Scientist: ClpS, the ATP-dependent Clp protease adapter protein of Helicobacter pylori, presents a helical face where greasy side chains lie among charged ones. How does a nanobody cover the first kind without stranding the second away from water?

The target sequence is: MKMHQIPTPTMSQVIMLNDSITTAEFMVSALRDFFDKPLEEAQKLMLSIHRDGDGVCGVYPYEIAIYKAVCVRDKARARFPLRLMVQEVK

The starting nanobody is: QLQLVESGGGLVQAGGSMRLSCAASGSIIGHIMGWHRQAPGKQRELVAAIYAGGTNYDDSVKGRFTISRDNTKNTVYLQMNSLKVEDTAVYYCARIENRGGSFLDYWGQGTQVTVSS

Predicted complex (target, then binder):
């Protein structure tokens, strides 16, 4: 007898990738506006993204993570090549 | 190849209502579906999304627009109430897919919504 699989919410992280064109100002504003980071945390995260090449913006159910990532990309893509990734958290 | 066909647009007076439809040639079950809009000279923006766990809305349309779907007809709807002149745009239906850090957007030709004062 197979045990029933009860679906659990898939939690995903949104990852912001560094690039040489997107401004610090835009990255901080996105972190504040879409990922609810206080200013000081957004600034620290922006700096760590610059240093490390990427950083985790937040952890959300998959579809919410996708929605947030797409919203930021849409705001960016007329001006900046900013990339975001959504990856399942294990 | 997924095909998405938007319909239902037209001319409407400010304060009025309109319902858009998006017929998909393939299954929408298990996917994130969204409505985008693009006004002349502005960037395309995602205004509403629907998935199995719920919906999301841009603040500019929250409380006025409702996204819904009929999975048996592979159709997504956007009910637009209390329309404003600034809602004037071409509206696009999209299926959003995450492919290893890329977001693949499949959309149709769009349907024009014009809100007159």
């Amino acid at each position: 007898m197979k045990m029933h699989q009860i679906p659990t919410p898939t939690m995903s992280q949104v990852i912001m990738l560094n690039d040489s064109i997107t401004t610090a100002e835009f990255m901080v504003s996105a972190l504040r506006d879409f990922f609810d980071k206080p200013l000081e945390e957004a600034q620290k995260l922006m700096l760590s993204i610059h240093r490390d090449g990427d950083g985790v913006c937040g952890v959300y159910p998959y579809e919410i993570a996708i929605y947030k990532a797409v919203c930021v990309r849409d705001k960016a893509r007329a001006r900046f090549p900013l990339r975001l990734m959504v990856q399942e958290v294990k | 190849q997924l095909q998405l066909v938007e319909s239902g647009g037209g001319l409407v007076q400010a304060g009025g209502s309109m319902r858009l439809s998006c017929a998909a040639s393939g299954s929408i079950i298990g996917h994130i579906m969204g409505w985008h809009r693009q006004a002349p000279g502005k960037q395309r923006e995602l205004v509403a999304a629907i998935y199995a766990g719920g919906t999301n809305y841009d603040d500019s349309v929250k409380g006025r627009f409702t996204i819904s779907r009929d999975n048996t007809k592979n159709t997504v709807y956007l009910q637009m109430n209390s329309l404003k002149v600034e809602d004037t745009a071409v509206y696009y239906c999209a299926r959003i897919e995450n492919r290893g850090g890329s977001f693949l957007d499949y959309w149709g030709q769009g349907t024009q919504v014009t809100v007159s004062s």

Colleague: At the outset, binder Ile32, Leu46 and Phe103 between them cover target Ile66, Tyr67 and Val70, while binder Asp105 forms a salt bridge with target Arg73. Numbering runs sequentially along each chain, without an antibody scheme. All structures and outcomes here are predictions, unsupported by experiment. Each design is compared with the template, the best sequence so far.

Scientist: What does Asn98 to Arg do in the binder's CDR3?

Colleague: It is predicted to be deleterious. Asn98 rests against target Tyr62 and Ile66 and hydrogen-bonds to the backbone of target Val86. With arginine, the nanobody has no reliable placement, perhaps because a long, charged side chain suits that largely nonpolar spot poorly.

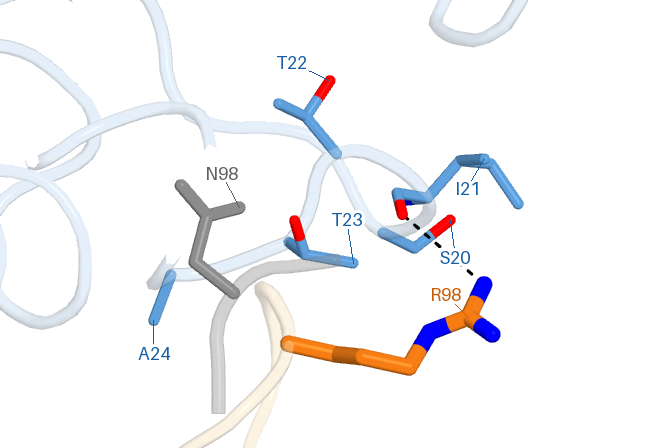
Asn98 to Arg near target Ser20 through Ala24, with the old binder overlaid on the new pose, the old side chain gray, the new one orange and target residues blue. Throughout, dashed lines are the polar contacts of just the one model drawn; the text counts only contacts that most of the models share.

Scientist: And His31 to Tyr and Ile32 to Val in CDR1, with Asn98 to Leu?

Colleague: That design is less likely to bind, by the model. His31 has no stable contact, but Ile32 touches target Glu63 and Ile66, and leucine cannot make Asn98's side-chain hydrogen bond. The new pose is uncertain, so no single mutation can be blamed.

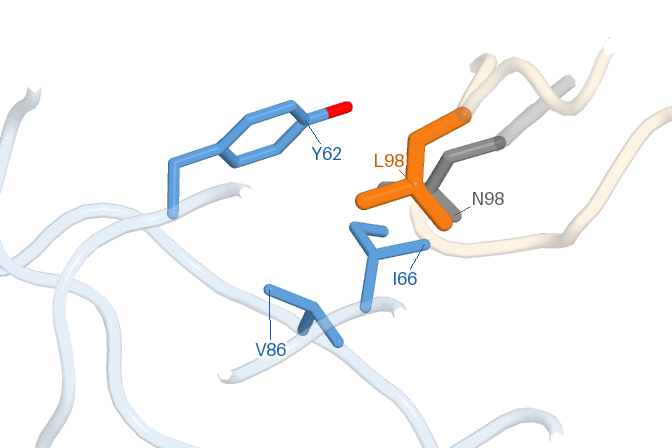
Asn98 to Leu, with target Tyr62, Ile66 and Val86.

Scientist: What about Tyr51 to Asn and Asn56 to Ile in CDR2, plus Ile96 to Leu in CDR3?

Colleague: Predicted affinity falls. In the template, Tyr51 meets target Glu63, Asn56 meets target Tyr67, and Ile96 only grazes the helix. Losing the aromatic ring may cost packing, but the new complex is too poorly defined to tell.

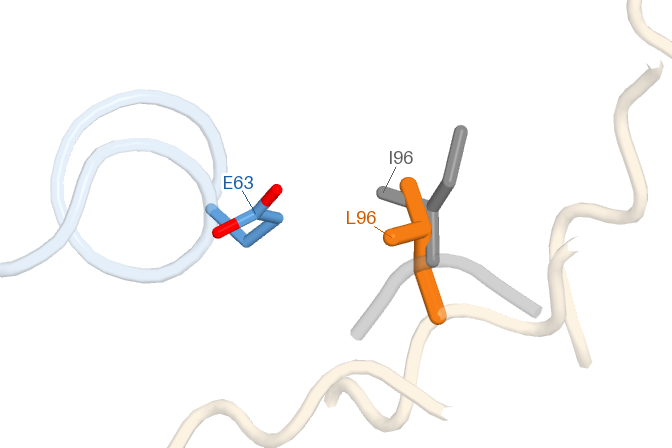
Ile96 to Leu near target Glu63, with the old binder overlaid on the new pose.

Scientist: Suppose Tyr57 to Trp in CDR2 accompanies Asn98 to Phe.

Colleague: The pair comes out behind in the prediction, with no dependable docking. Tyr57 only brushes target Tyr67, whereas Asn98 both packs and hydrogen-bonds. Added bulk at either position could be responsible.

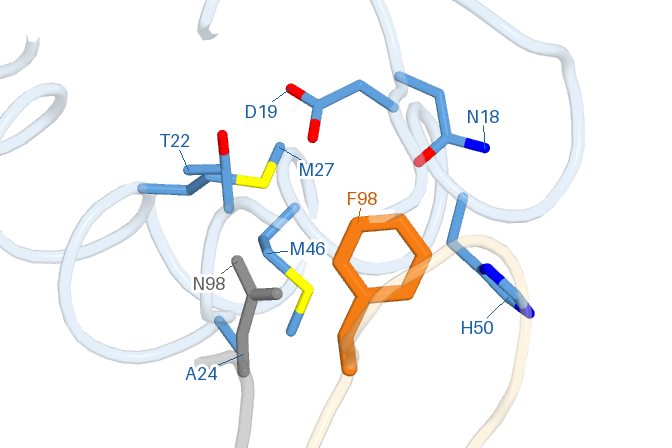
Asn98 to Phe near target Asn18, Met27 and Met46, with the old binder overlaid on the new pose.

Scientist: And Asn56 to Phe alone?

Colleague: It is predicted to be deleterious, so the starting sequence remains the template. A ring might seem a natural partner for target Tyr67, which Asn56 touches, yet no convincing pose emerges. The contacts don't explain why.

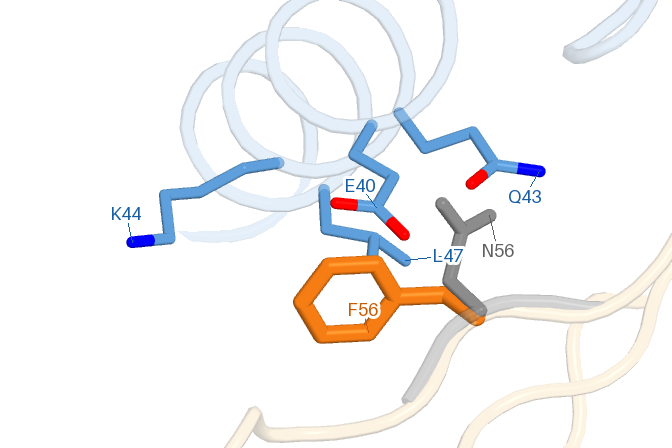
Asn56 to Phe near target Glu40, Gln43, Lys44 and Leu47, with the old binder overlaid on the new pose.

Scientist: How do Ile96 to Thr, Ser102 to Asn and Phe103 to Leu fare in CDR3?

Colleague: Predicted affinity rises, and all three enter the template. Thr96 still skims the helix, and Leu103 keeps the packing against target Ile66, Ala69 and Val70, though not Val86. Asn102 hydrogen-bonds to target Arg83, where serine had no steady partner, and binder Gly101 gains a backbone-to-backbone bond with target Val86. The smaller leucine may let the loop approach that strand, but its effect isn't isolated.

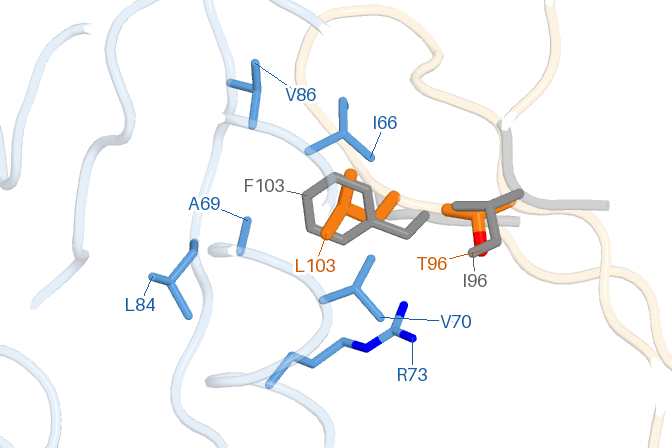
Phe103 to Leu and Ile96 to Thr, with target Ile66, Ala69, Val70 and Val86.

Scientist: What does Ile32 to Val do by itself?

Colleague: It is predicted to be beneficial and is kept. The side chain's contacts shift from target Glu63 and Ile66 to Ile66, Tyr67 and Val70. Those nonpolar neighbours plausibly suit a small hydrocarbon better than the acidic edge does.

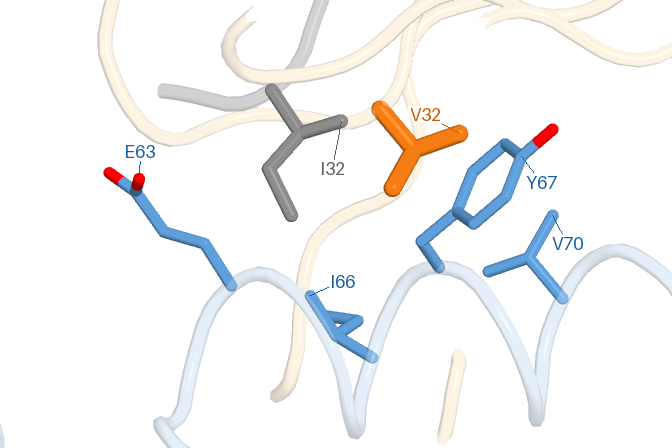
Ile32 to Val, with target Glu63, Ile66, Tyr67 and Val70.

Scientist: And Asn98 to Leu with Gly101 to Phe?

Colleague: Together they are predicted to be neutral, so the template stands. Leu98 trades a hydrogen bond to target Val86 for packing. Phe101 keeps its backbone bond and adds target Met85 and Gln87, but binder Asp105 loses a salt bridge with target Arg77. Gains and losses may cancel.

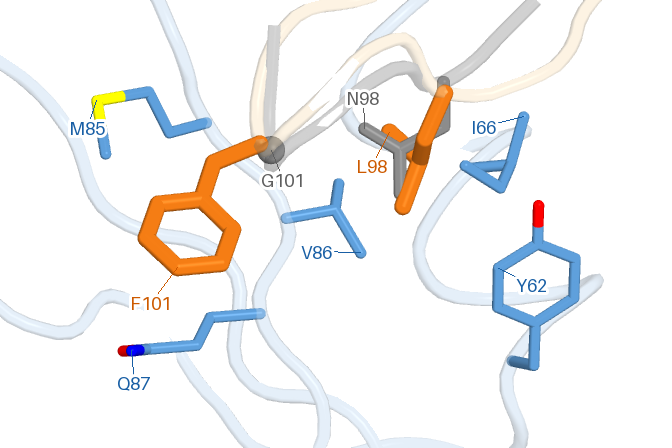
Asn98 to Leu and Gly101 to Phe, with target Tyr62, Ile66, Met85, Val86 and Gln87.

Scientist: What happens with Leu103 to Arg?

Colleague: Predicted affinity falls sharply. Leucine covers target Ile66, Ala69, Val70 and Arg73, while arginine leaves the pose unresolved. It would probably bury a positive charge on a greasy patch, right beside another positive charge.

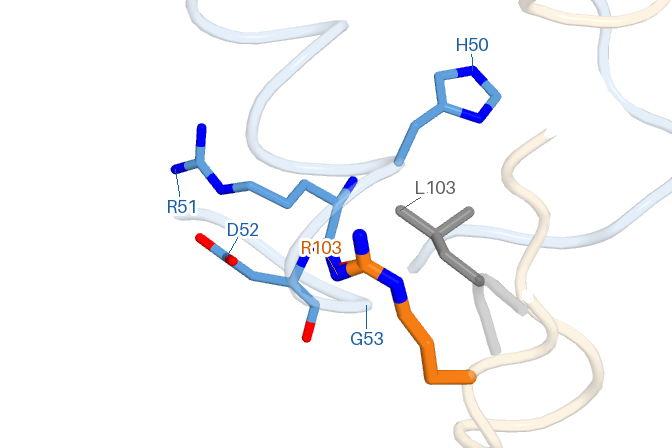
Leu103 to Arg near target His50 through Gly53, with the old binder overlaid on the new pose.

Scientist: Consider Gly54 to Asp and Thr55 to Phe in CDR2, with Gly101 to Ile.

Colleague: That design comes out behind in the prediction. Asp54 leans on target Tyr67, and Phe55 preserves a backbone bond to it. However, Ile101's backbone bond switches from target Val86 to Arg83, and binder Asn102 loses its own bond to that arginine. Disturbed strand pairing is a possible cause.

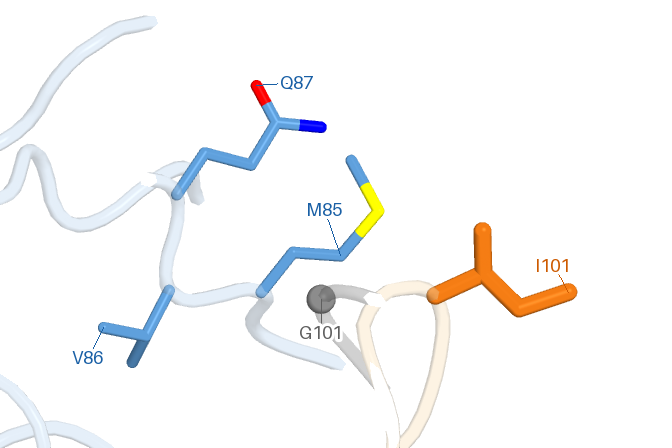
Gly101 to Ile, with target Met85, Val86 and Gln87.

Scientist: What about Thr55 to Ile, Asn56 to Tyr and Asn98 to Val?

Colleague: This design is more likely to bind, by the model, and becomes the template. All three positions give up hydrogen bonds, but Tyr56 reaches target Phe34 as well as Tyr67 and Cys71, and Val98 nestles against target Tyr62, Ile66 and Val86. Binder His36 also gains a hydrogen bond to target Asp74. Broader nonpolar coverage may explain it. The contrast with phenylalanine at 56 could reflect the hydroxyl or the changed surroundings.

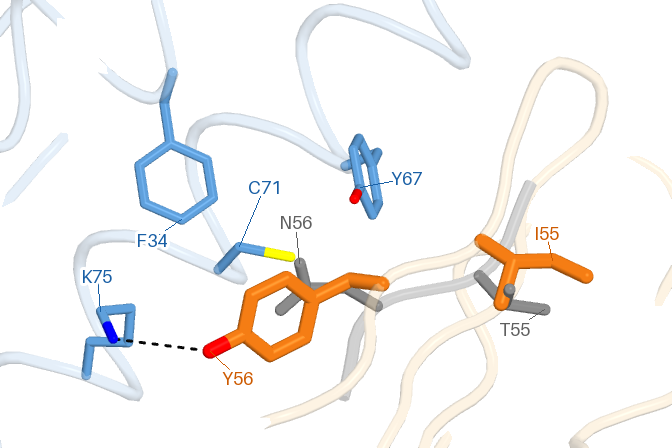
Asn56 to Tyr and Thr55 to Ile, with target Phe34, Tyr67, Cys71 and Lys75.

Scientist: And Leu103 to Phe on this template?

Colleague: Predicted affinity holds level, and leucine stays. Both side chains touch target Ala69, Val70 and Arg73, so the ring finds no new partner. Binder Tyr51 picks up target Ile66 as binder Val32 lets it go.

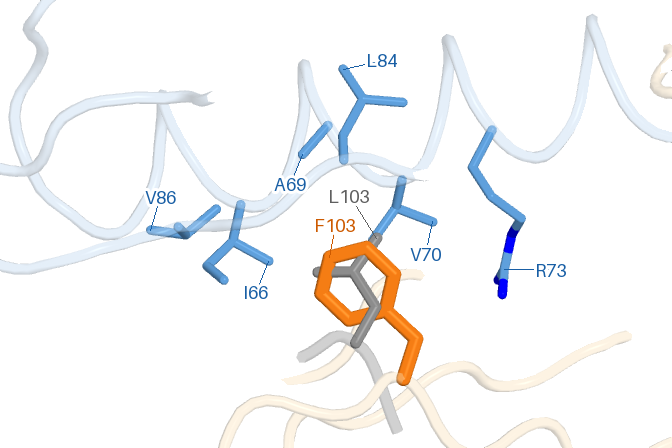
Leu103 to Phe, with target Ala69, Val70 and Arg73.

Scientist: How about Ala52 to Gly in CDR2, with Asn102 to Gly?

Colleague: They are predicted to be neutral and aren't kept. Packing on target Glu63 and the hydrogen bond to target Arg83 both disappear, suggesting that neither is essential. Exposed hydrogen bonds often add little because water competes for them.

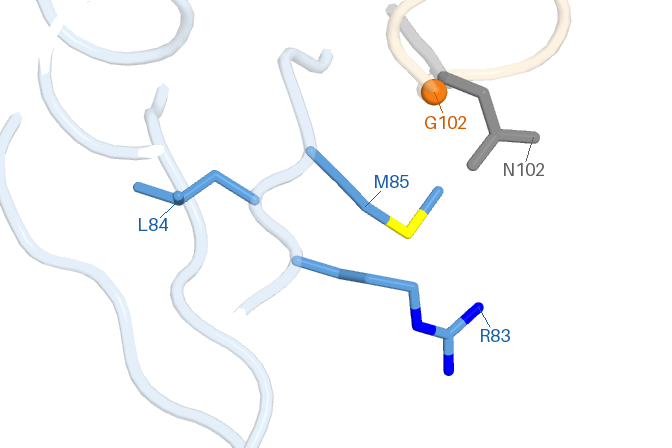
Asn102 to Gly, with target Arg83, Leu84 and Met85.

Scientist: What follows from Thr96 to Val and Val98 to Arg?

Colleague: The design is far less likely to bind, by the model, and has no trustworthy pose. Thr96 sits on target Val70, and valine is similar in size. I suspect Arg98 more, since it brings charge to target Tyr62, Ile66 and Val86 and is also unfavorable alone in the starting sequence.

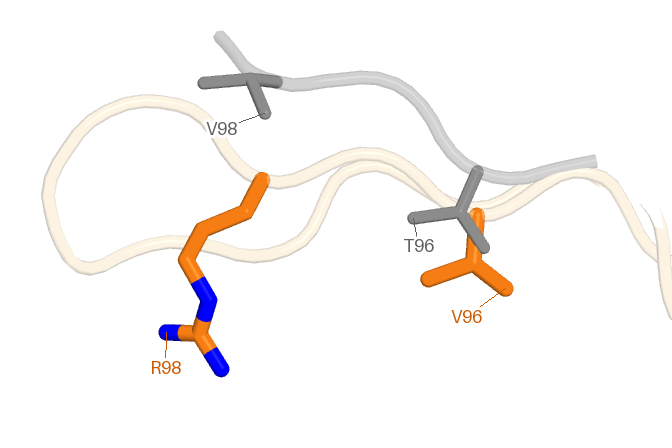
Val98 to Arg and Thr96 to Val, with the old binder overlaid on the new pose and no target residue near enough to draw.

Scientist: And Tyr51 to Phe, Gly101 to Tyr and Leu103 to Phe?

Colleague: Predicted affinity falls. Phe51 retains target Ile64 and Tyr67, and Phe103 adds target Leu84. Tyr101 lies against target Met85, while the backbone bond to target Val86 passes to binder Gly100. That slip may matter, as may the lost bond between binder His36 and target Asp74.

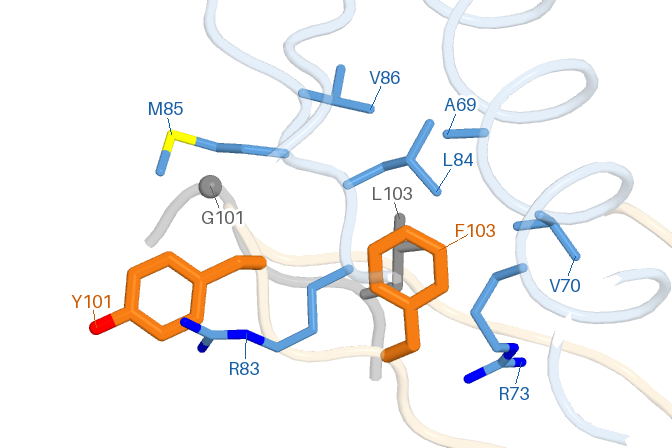
Leu103 to Phe and Gly101 to Tyr, with target Val70, Arg73, Leu84, Met85 and Val86.

Scientist: What do Gly30 to Lys in CDR1 and Gly54 to Leu do?

Colleague: They come out far ahead in the prediction, and both join the template. Gly54 has no steady contact, whereas Leu54 covers target Ile64 and Tyr67. Binder Tyr51 also gains target Ile66. Lys30 has no lasting partner, so leucine is the likelier contributor, although the two aren't separated.

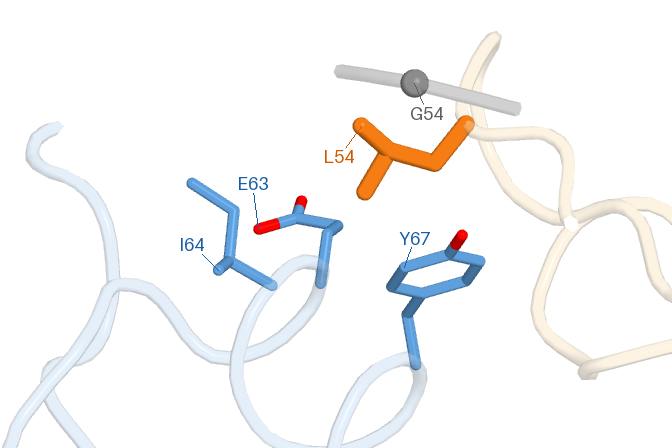
Gly54 to Leu, with target Glu63, Ile64 and Tyr67.

Scientist: Suppose His31 to Tyr, Asn102 to Gly and Leu103 to Phe come together.

Colleague: The prediction is about even, leaving the template unchanged. Position 31 stays off the interface, Gly102 drops the bond to target Arg83, and Phe103 keeps target Ala69 and Val70. Binder Val32 and Val98 lose some packing, and the contacts don't reveal why that costs so little.

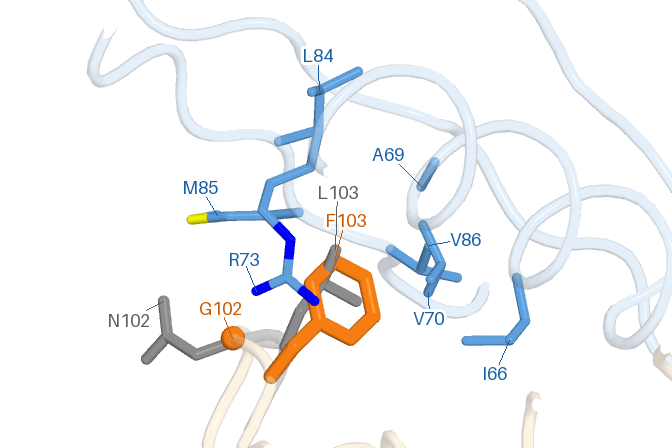
Leu103 to Phe and Asn102 to Gly, with target Ala69, Val70, Arg73 and Met85.

Scientist: How about Leu54 to Lys, with Arg99 to Val and Asn102 to Gly in CDR3?

Colleague: That combination is predicted to be neutral and isn't adopted. Lys54 still lies against target Ile64 and Tyr67, presumably using its hydrocarbon stem as leucine would. Neither residue at 99 engages the target, and Gly102 merely brushes target Met85.

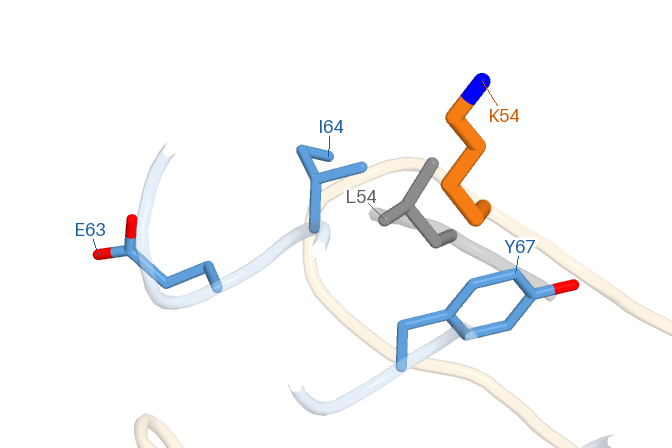
Leu54 to Lys, with target Glu63, Ile64 and Tyr67.

Scientist: And Leu54 to Tyr, Thr96 to Trp and Gly101 to Ile?

Colleague: Predicted affinity falls steeply. Tyr54 and Trp96 keep their predecessors' partners, but Ile101 exchanges the backbone bond to target Val86 for packing on target Met85 and Gln87. Binder Val32 loses target Val70, and binder Tyr56 loses target Phe34. Crowding by tryptophan and broken strand pairing are both plausible causes.

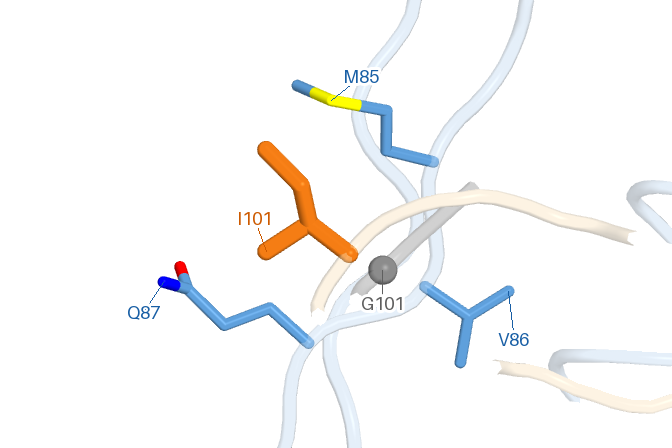
Gly101 to Ile, with target Met85, Val86 and Gln87.

Scientist: Which design is best overall?

Colleague: The template carrying Lys30, Val32, Leu54, Ile55, Tyr56, Thr96, Val98, Asn102 and Leu103, which comes out far ahead of the start in the prediction.

Its sequence is: QLQLVESGGGLVQAGGSMRLSCAASGSIIKHVMGWHRQAPGKQRELVAAIYAGLIYYDDSVKGRFTISRDNTKNTVYLQMNSLKVEDTAVYYCARTEVRGGNLLDYWGQGTQVTVSS

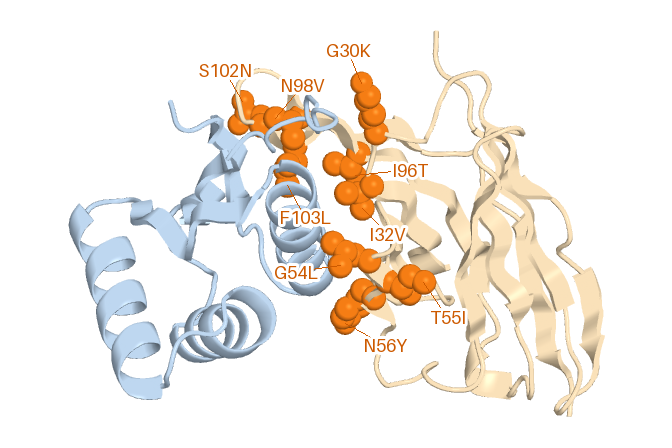
The whole final complex, with the target pale blue, the binder pale orange and side chains that differ from the start as orange spheres.

Scientist: So what does this target want from a binder?

Colleague: The predictions favor closely fitted nonpolar cover for the target helix around Ile64, Ile66, Tyr67 and Val70. On the binder, that means compact aliphatic side chains at 32 and 98, hydrocarbon reach at 54, leucine or phenylalanine at 103 and, in this setting, tyrosine at 56. Polar contacts border the patch: binder Gly101 pairs with the backbone of target Val86, binder His36 bonds to target Asp74, and binder Asp105 bridges target Arg73 and Arg77. Binder positions 31, 99 and 102 appear more forgiving.

The predictions disfavor arginine at binder 98 or 103. With less certainty, because the mutations come in groups, they also argue against great bulk at 96 or 98, and against side chains at 101 that displace its backbone bond to the target's strand.